User: The target is a BrnT family toxin from Leptospira.

Target sequence: MRFEWDIEKERINIQKHDLSFGEALLVFAAPRTIYISDPDHSIGEVREIALGMIENITIAVVIFVDRTQNDEEIKRIISARPASNSEKAQYYSTDI

Starting minibinder sequence: MNNILSPRERKEIRKILEIVLSYVEMYRRQGISPEEFEKALKRFLSRFPDNPDMLEAIMEIFKQ

Co-folded model of the target and the binder:
Amino acid sequence: MRFEWDIEKERINIQKHDLSFGEALLVFAAPRTIYISDPDHSIGEVREIALGMIENITIAVVIFVDRTQNDEEIKRIISARPASNSEKAQYYSTDI
Amino acid sequence: MNNILSPRERKEIRKILEIVLSYVEMYRRQGISPEEFEKALKRFLSRFPDNPDMLEAIMEIFKQ
Repeated sequence: MRFEWDIEKERINIQKHDLSFGEALLVFAAPRTIYISDPDHSIGEVREIALGMIENITIAVVIFVDRTQNDEEIKRIISARPASNSEKAQYYSTDI
Repeated sequence: MNNILSPRERKEIRKILEIVLSYVEMYRRQGISPEEFEKALKRFLSRFPDNPDMLEAIMEIFKQ
């Protein structure tokens, strides 16, 4: 599995949310991450949401697109931010 | 000192290494200076206990 993103969008995301896209990738290493498909907002590419823990401290919402190119799975990071209180509640209420 | 890692810990470490390699590849391809990459890498590594050998090793990979 490989990742890609726009570094300028990452700089903007750091200024806005104090969260880099590299740090955001830690949700994909976390065992309890929740994946939510967003087909109604998927224009041209299937857009997905990862709601997961970074380092057992920060719950983050990571928006990404899953791509397959030349039999390789690639995740393109679109945005990342800390979860809202309602999203944290969703994370903790989704058991097992 | 030798540490034996659980299967879960080994899987998590492998994923973290994939993340670090993604950082190196993305920044190097776009011509980001070693100084700017070092700032980003230090921010990322601050999520983990200090390991100055890891910082040096990753910076050497970036500069190649």

Reply: Every structure and binding outcome here comes from prediction, not measurement.

User: The first step changes the binder by Glu12Lys/Ser22Asn/Met26Ile. Glu12 grazes target Ala29 and Pro31, Ser22 rests on target Phe3, and Met26 on target Glu4 and Trp5. Does the variant gain or lose affinity?

Reply: It gains predicted affinity and becomes the incumbent, the design that changes are now made to. Lys12 grazes target Asn56, Asn22 stays on target Phe3, and Ile26 adds target Ile7. Binder Gln30 gains hydrogen bonds to the target backbone at Trp5 and Ile7, as does binder Tyr23 at Gly22. The branched isoleucine may seat the first helix better, though no change is isolated.

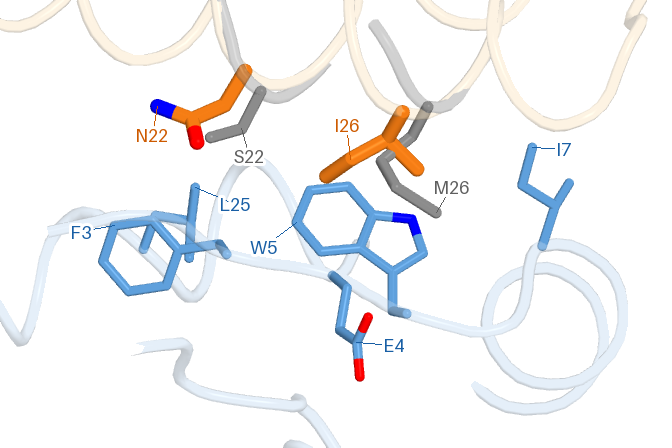
Met26Ile and Ser22Asn near target Phe3, Glu4, Trp5 and Ile7, with old side chains gray, new ones orange and target residues blue. Here and below, any dashes link polar atoms that lie close in one sampled model; the discussion ignores those that don't recur across predictions.

User: Binder Lys11, Glu18 and Ile58 have no lasting target contacts. Does Lys11Val/Glu18Pro/Ile58Leu disrupt association?

Reply: Yes, predicted association weakens, so the incumbent stays. The new residues also make no lasting contact, and binder Tyr23 loses its hydrogen bond to target Ser20. Proline lacks a backbone amide hydrogen and may distort the first helix.

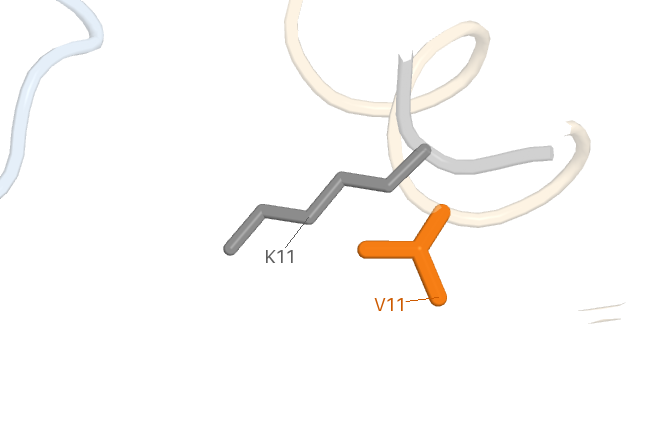
Lys11Val, with no target residue near enough to draw.

User: Binder Ile26 lies against target Glu4, Trp5 and Ile7, while Arg47 salt-bridges target Glu23 and touches target Ile57. How does Ile26Ser/Arg47Tyr compare with the incumbent in affinity?

Reply: It is predicted to fall far short and is dropped. No reliable bound arrangement emerges, so its contacts are unknown. Serine plausibly gives up hydrophobic packing, while tyrosine removes a charge pair.

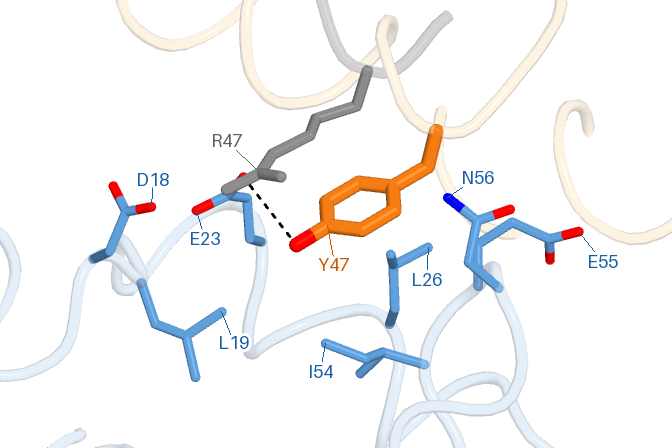
Arg47Tyr near target Glu23, Leu26, Ile54 and Glu55.

User: Suppose I introduce Glu25Trp/Arg29Pro/Phe48Asp. Binder Glu25 salt-bridges target Arg2, Arg29 sits near that same positive charge, and Phe48 leans on target Leu26. What happens to binding?

Reply: Predicted binding decreases sharply, and the incumbent stands. The variant cannot be placed with confidence. A proline within a helix, a lost salt bridge and a carboxylate facing leucine could each contribute.

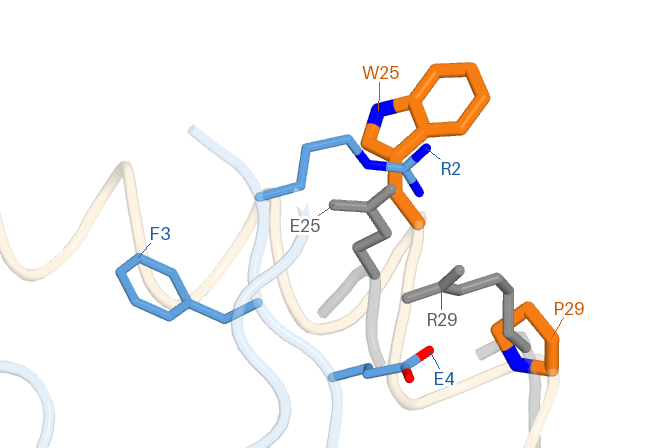
Glu25Trp and Arg29Pro laid onto the earlier design's pose, beside target Arg2, Phe3 and Glu4.

User: Binder Lys12 grazes target Asn56, Gln30 bonds to the target backbone at Trp5 and Ile7, and Phe48 meets target Leu26. If Lys12Thr/Gln30His/Phe48His were made, would binding suffer?

Reply: Yes, modelled binding suffers badly, and the changes are discarded. With no trustworthy pose, I can only infer that histidine poorly replaces glutamine's hydrogen-bonding amide, phenylalanine's nonpolar ring, or both.

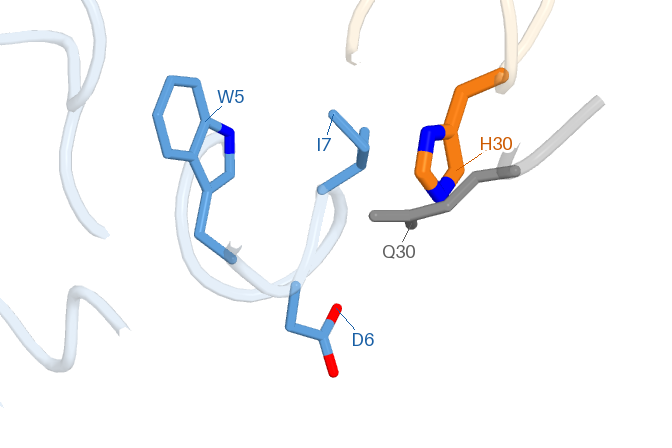
Gln30His beside target Trp5, Asp6 and Ile7.

User: Binder Lys15 touches target Ala29. Tyr27 and Gln30 both contact target Ile7, with Tyr27 hydrogen-bonding to target Glu10 and Gln30 to the target backbone. True or false: Lys15Tyr/Tyr27Val/Gln30Trp changes binding very little.

Reply: False; predicted binding deteriorates greatly, leaving the incumbent in place. The binder's position is uncertain. Valine lacks tyrosine's reach and hydroxyl, and tryptophan may be too bulky to approach the target backbone.

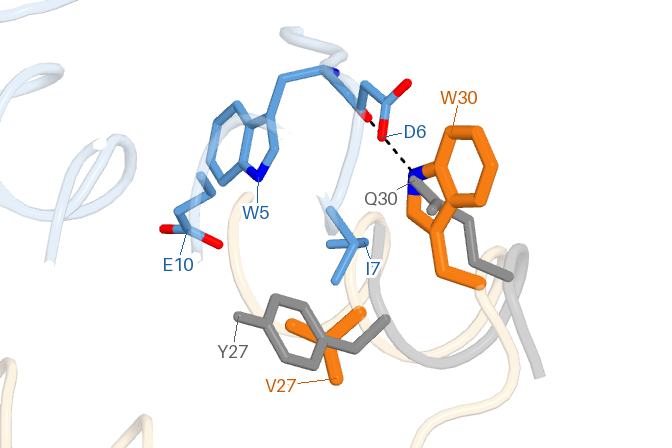
Gln30Trp and Tyr27Val near target Trp5, Ile7 and Glu10.

User: Binder Asn22 rests on target Phe3, while Glu25 and Arg47 form salt bridges with target Arg2 and Glu23, respectively. Does Asn22Gln/Glu25Asp/Arg47His gain or lose affinity?

Reply: It gains computed affinity and becomes the incumbent. Gln22 hydrogen-bonds to the target backbone at Met1 and Phe3 and lies against target Arg2. His47 hydrogen-bonds to target Glu23, while Asp25 has no persistent partner. Binder Tyr23 loses its hydrogen bonds. Glutamine's extra methylene may bring its amide within reach of the target strand, though the credit could be shared.

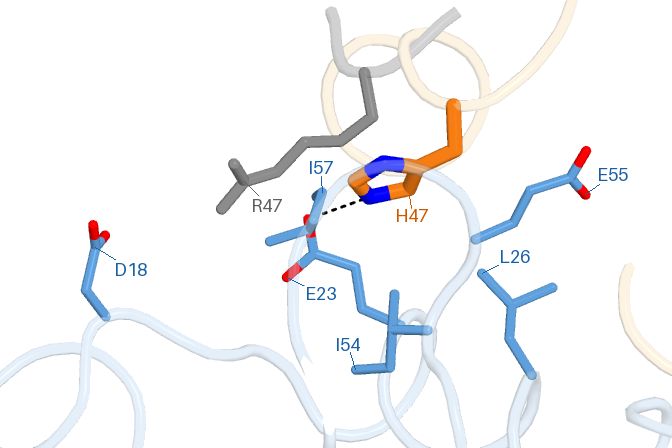
Arg47His near target Glu23, Leu26, Glu55 and Ile57.

User: Binder Ile19 sits against target Leu25 and Leu26, and Tyr23 against target Trp5 and Gly22. Does Ile19Leu/Tyr23Met disrupt association?

Reply: No, predicted association is strongly promoted, and this is the new incumbent. Leu19 contacts target Phe3 and Leu25, and Met23 keeps target Gly22. Binder Tyr27 now reaches target Trp5, and His47 and Phe48 reach target Glu55, although Ile26 leaves target Ile7. A reshaped aliphatic side chain and a flexible replacement for a bulky ring may together let the helices settle more snugly.

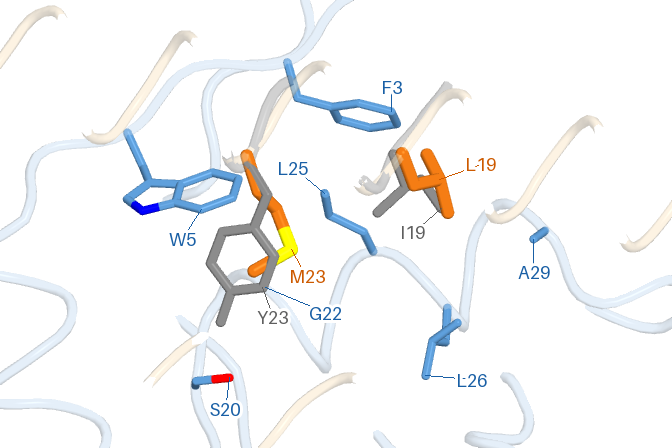
Ile19Leu and Tyr23Met among target Phe3, Trp5, Gly22, Leu25 and Leu26.

User: Suppose I introduce His47Lys/Phe48Leu. Both old residues touch target Leu26 and Glu55, and His47 also bonds to target Glu23. What happens to binding?

Reply: Predicted binding decreases, so neither change is kept. Lys47 salt-bridges target Glu23 and Leu48 retains target Leu26, but both lose target Glu55. The rings may fill this patch better than a new charge pair can make up for.

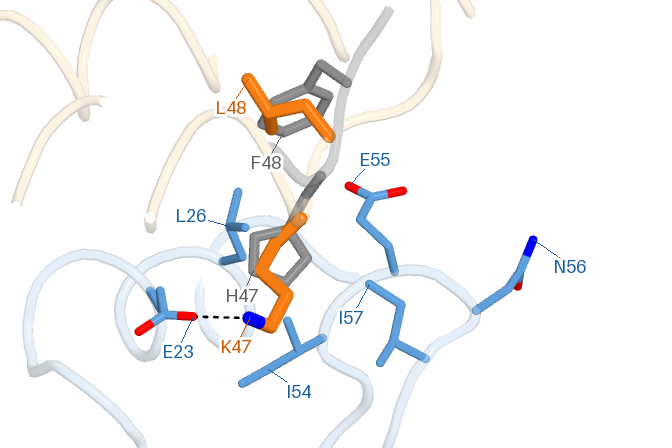
His47Lys and Phe48Leu near target Glu23, Leu26, Ile54 and Glu55.

User: Binder Ile16 has no regular target contact, and Gln22 bonds to the target backbone at Met1 and Phe3. Would binding suffer with Ile16Val/Gln22Asn?

Reply: Yes, it is expected to suffer, and the incumbent remains. Asn22 keeps the bond to target Phe3 but loses target Met1, and binder His47 and Phe48 part from target Glu55. Shorter amide reach is a likely cause, though Val16 could act indirectly.

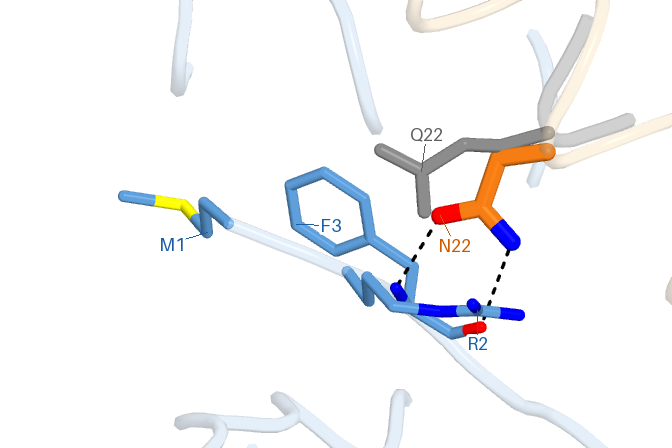
Gln22Asn beside target Met1, Arg2 and Phe3.

User: Binder Asn3 has no stable target partner, Ile32 touches target Ile7, and His47 bonds to target Glu23. True or false: Asn3Glu/Ile32Met/His47Lys changes binding very little.

Reply: False; modelled binding deteriorates, and the variant is set aside. Glu3 stays unengaged, Met32 keeps target Ile7, and Lys47 keeps histidine's neighbours while salt-bridging target Glu23. Binder Lys15 loses target Ala29, and Ile26 loses target Glu4. Contacts at the changed positions do not explain the decline.

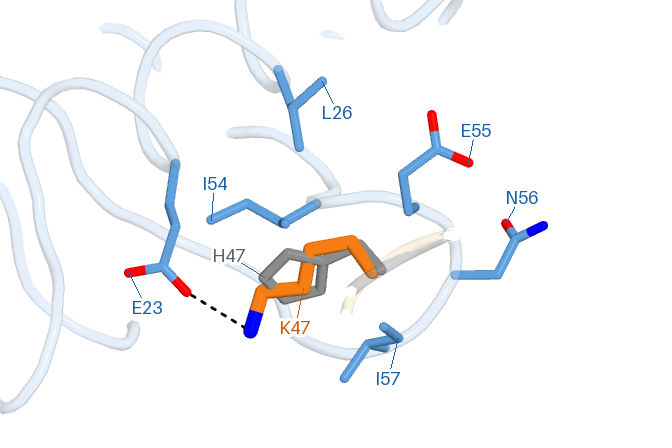
His47Lys near target Glu23, Leu26, Glu55 and Ile57.

User: Binder Ile16 makes no lasting contact, while Phe48 rests on target Leu26 and Glu55. Does Ile16Val/Phe48Leu leave binding nearly unchanged?

Reply: No, predicted binding deteriorates, so the incumbent holds. Val16 stays unengaged, and Leu48 only brushes target Leu26. Binder His47 loses target Glu55, and a salt bridge that the incumbent's Asp25 makes with target Arg2 disappears. Leucine may be too small here, although the valine's effect is not separated.

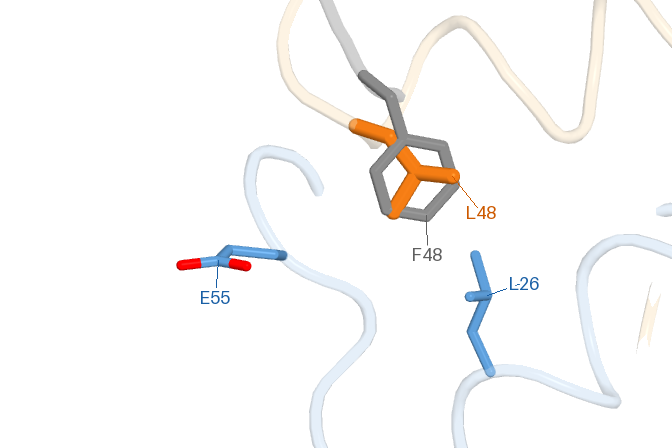
Phe48Leu beside target Leu26 and Glu55.

User: Binder Tyr27 contacts target Trp5, Ile7 and Glu10, Arg43 salt-bridges target Asp18 and Glu23, and Phe44 covers target Gly22 and Leu26. Does Tyr27Phe/Arg43Asp/Phe44Asn gain or lose affinity?

Reply: It loses a great deal of predicted affinity and is dropped. No dependable complex emerges. Asp43 would probably repel the target's acids, while the other changes remove a hydrogen-bonding hydroxyl and a hydrophobic ring.

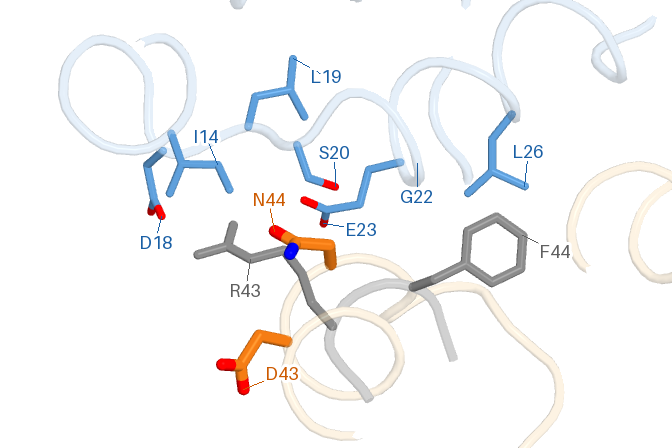
Arg43Asp and Phe44Asn laid onto the earlier design's pose, near target Asp18, Gly22, Glu23 and Leu26.

User: Binder Tyr27 bonds to target Glu10, Glu36 pairs with target Arg11, and Phe44 lies over target Gly22 and Leu26. Does Tyr27Leu/Glu36Asp/Phe44Arg disrupt association?

Reply: Yes, predicted association is severely disrupted, and the incumbent stays. The pose is too uncertain to assign contacts. Arginine may put charge on a nonpolar patch, leucine cannot supply tyrosine's hydrogen bond, and aspartate may be too short for the salt bridge.

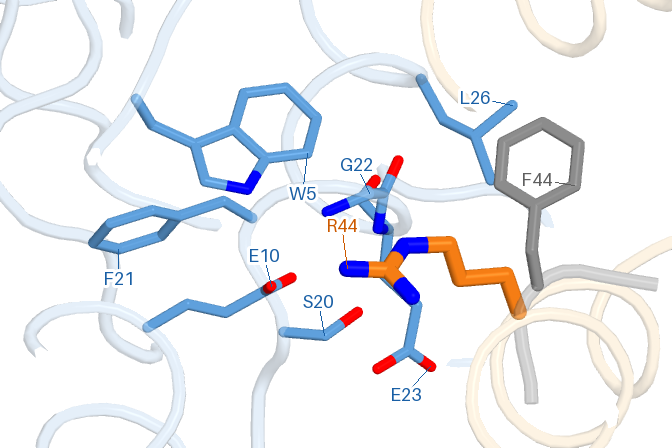
Phe44Arg laid onto the earlier design's pose, near target Trp5, Gly22, Glu23 and Leu26.

User: Binder Tyr27 bonds to target Glu10, Gln30 to the target backbone at Trp5 and Ile7, and Glu36 pairs with target Arg11. How does Tyr27Met/Gln30Glu/Glu36Tyr compare with the incumbent?

Reply: Its computed affinity falls far short, so it is not kept. Met27 and Glu30 still touch target Ile7, and Tyr36 rests on target Arg11, but those hydrogen bonds and the salt bridge vanish. Packing alone seems unable to replace them; charged glutamate, unlike glutamine, has no side-chain donor.

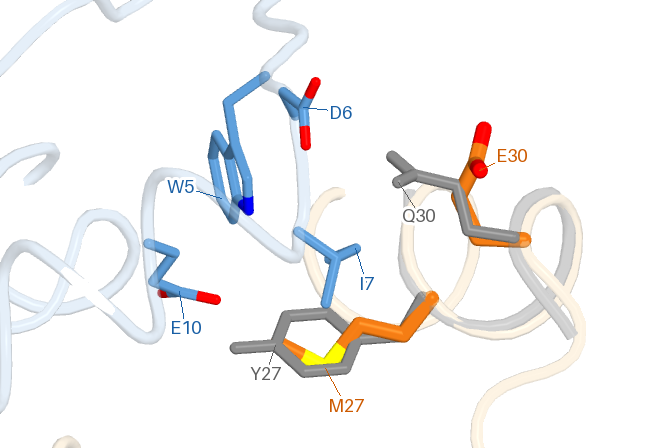
Tyr27Met and Gln30Glu near target Trp5, Ile7 and Glu10.

User: Suppose I introduce Arg29Lys/Phe48Leu. Binder Arg29 lies near target Arg2, and Phe48 contacts target Leu26 and Glu55. What happens to binding?

Reply: Predicted binding decreases, and the incumbent is retained. Lys29 preserves the like-charge encounter, Leu48 merely skims target Leu26 and Asn56, and binder Asp25 loses its bridge to target Arg2. Leu48 fares worse with each accompanying change, suggesting that the larger ring matters.

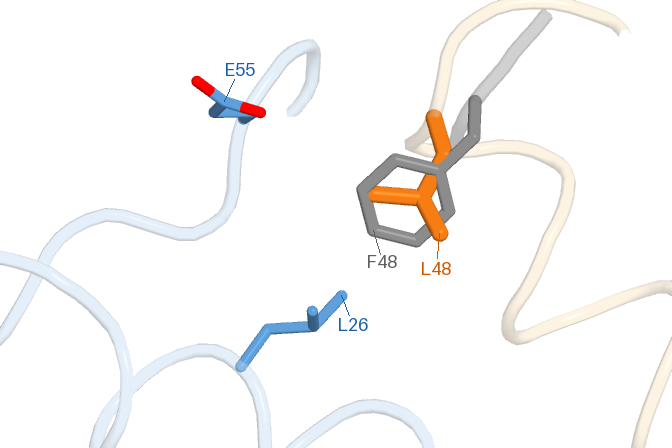
Phe48Leu with target Leu26 and Glu55.

User: Binder Lys15 touches target Ala29, Gln22 bonds to the target backbone at Met1 and Phe3, and His47 contacts target Glu23, Leu26, Glu55 and Ile57. Would binding suffer with Lys15Ile/Gln22Met/His47Arg?

Reply: Yes, modelled binding suffers greatly, and the changes are discarded. Ile15 only grazes target Ala29, and Met22 touches target Phe3 without hydrogen bonds. Arg47 salt-bridges target Glu23 but leaves target Leu26 and Glu55. Lost backbone bonds and looser packing probably both contribute.

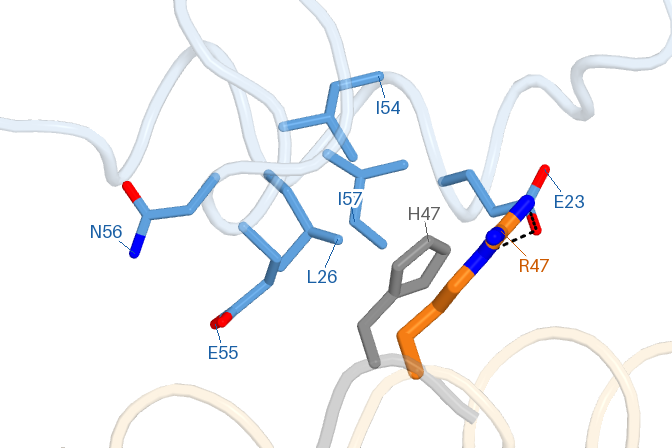
His47Arg near target Glu23, Leu26, Glu55 and Ile57.

User: Which design is best overall, and what does this target want from a binder?

Reply: The best carries Glu12Lys/Ile19Leu/Ser22Gln/Tyr23Met/Glu25Asp/Met26Ile/Arg47His. It is predicted to bind far better than the start, with a confidently modelled interface.

Final sequence: MNNILSPRERKKIRKILELVLQMVDIYRRQGISPEEFEKALKRFLSHFPDNPDMLEAIMEIFKQ

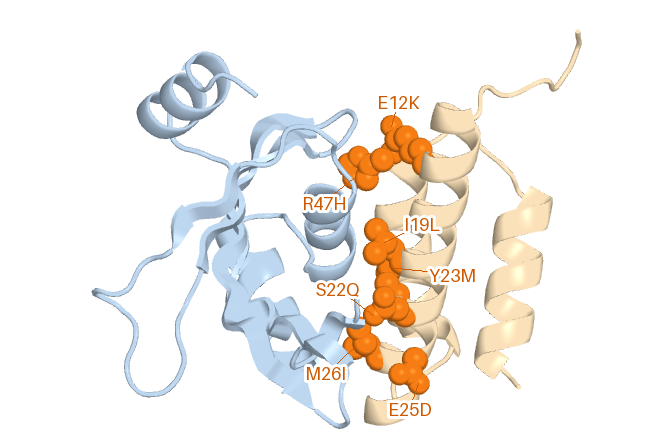
The whole final complex, with the target pale blue, the binder pale orange and side chains that differ from the start as orange spheres.

Every step combines changes, so preferences at single positions are inferences. On the binder's first helix, the predictions favor glutamines at 22 and 30, whose amides bond to the target backbone at Met1, Phe3, Trp5 and Ile7. Nonpolar Leu19, Met23 and Ile26 cover target Phe3, Trp5, Gly22 and Leu25, while binder Tyr27 supplies both a ring for packing and a hydroxyl for target Glu10.

On the second helix and following loop, they favor complementary charges, with binder Glu36 facing target Arg11 and binder Arg43 facing target Asp18 and Glu23. They also favor phenylalanines at binder 44 and 48 around target Leu26, and histidine at 47, even though lysine or arginine there can salt-bridge target Glu23.

The predictions argue against prolines in the binder's first helix, losing the amides at 22 or 30, serine at 26, replacing Tyr27, an acid at 43, and smaller or polar side chains at 44 and 48.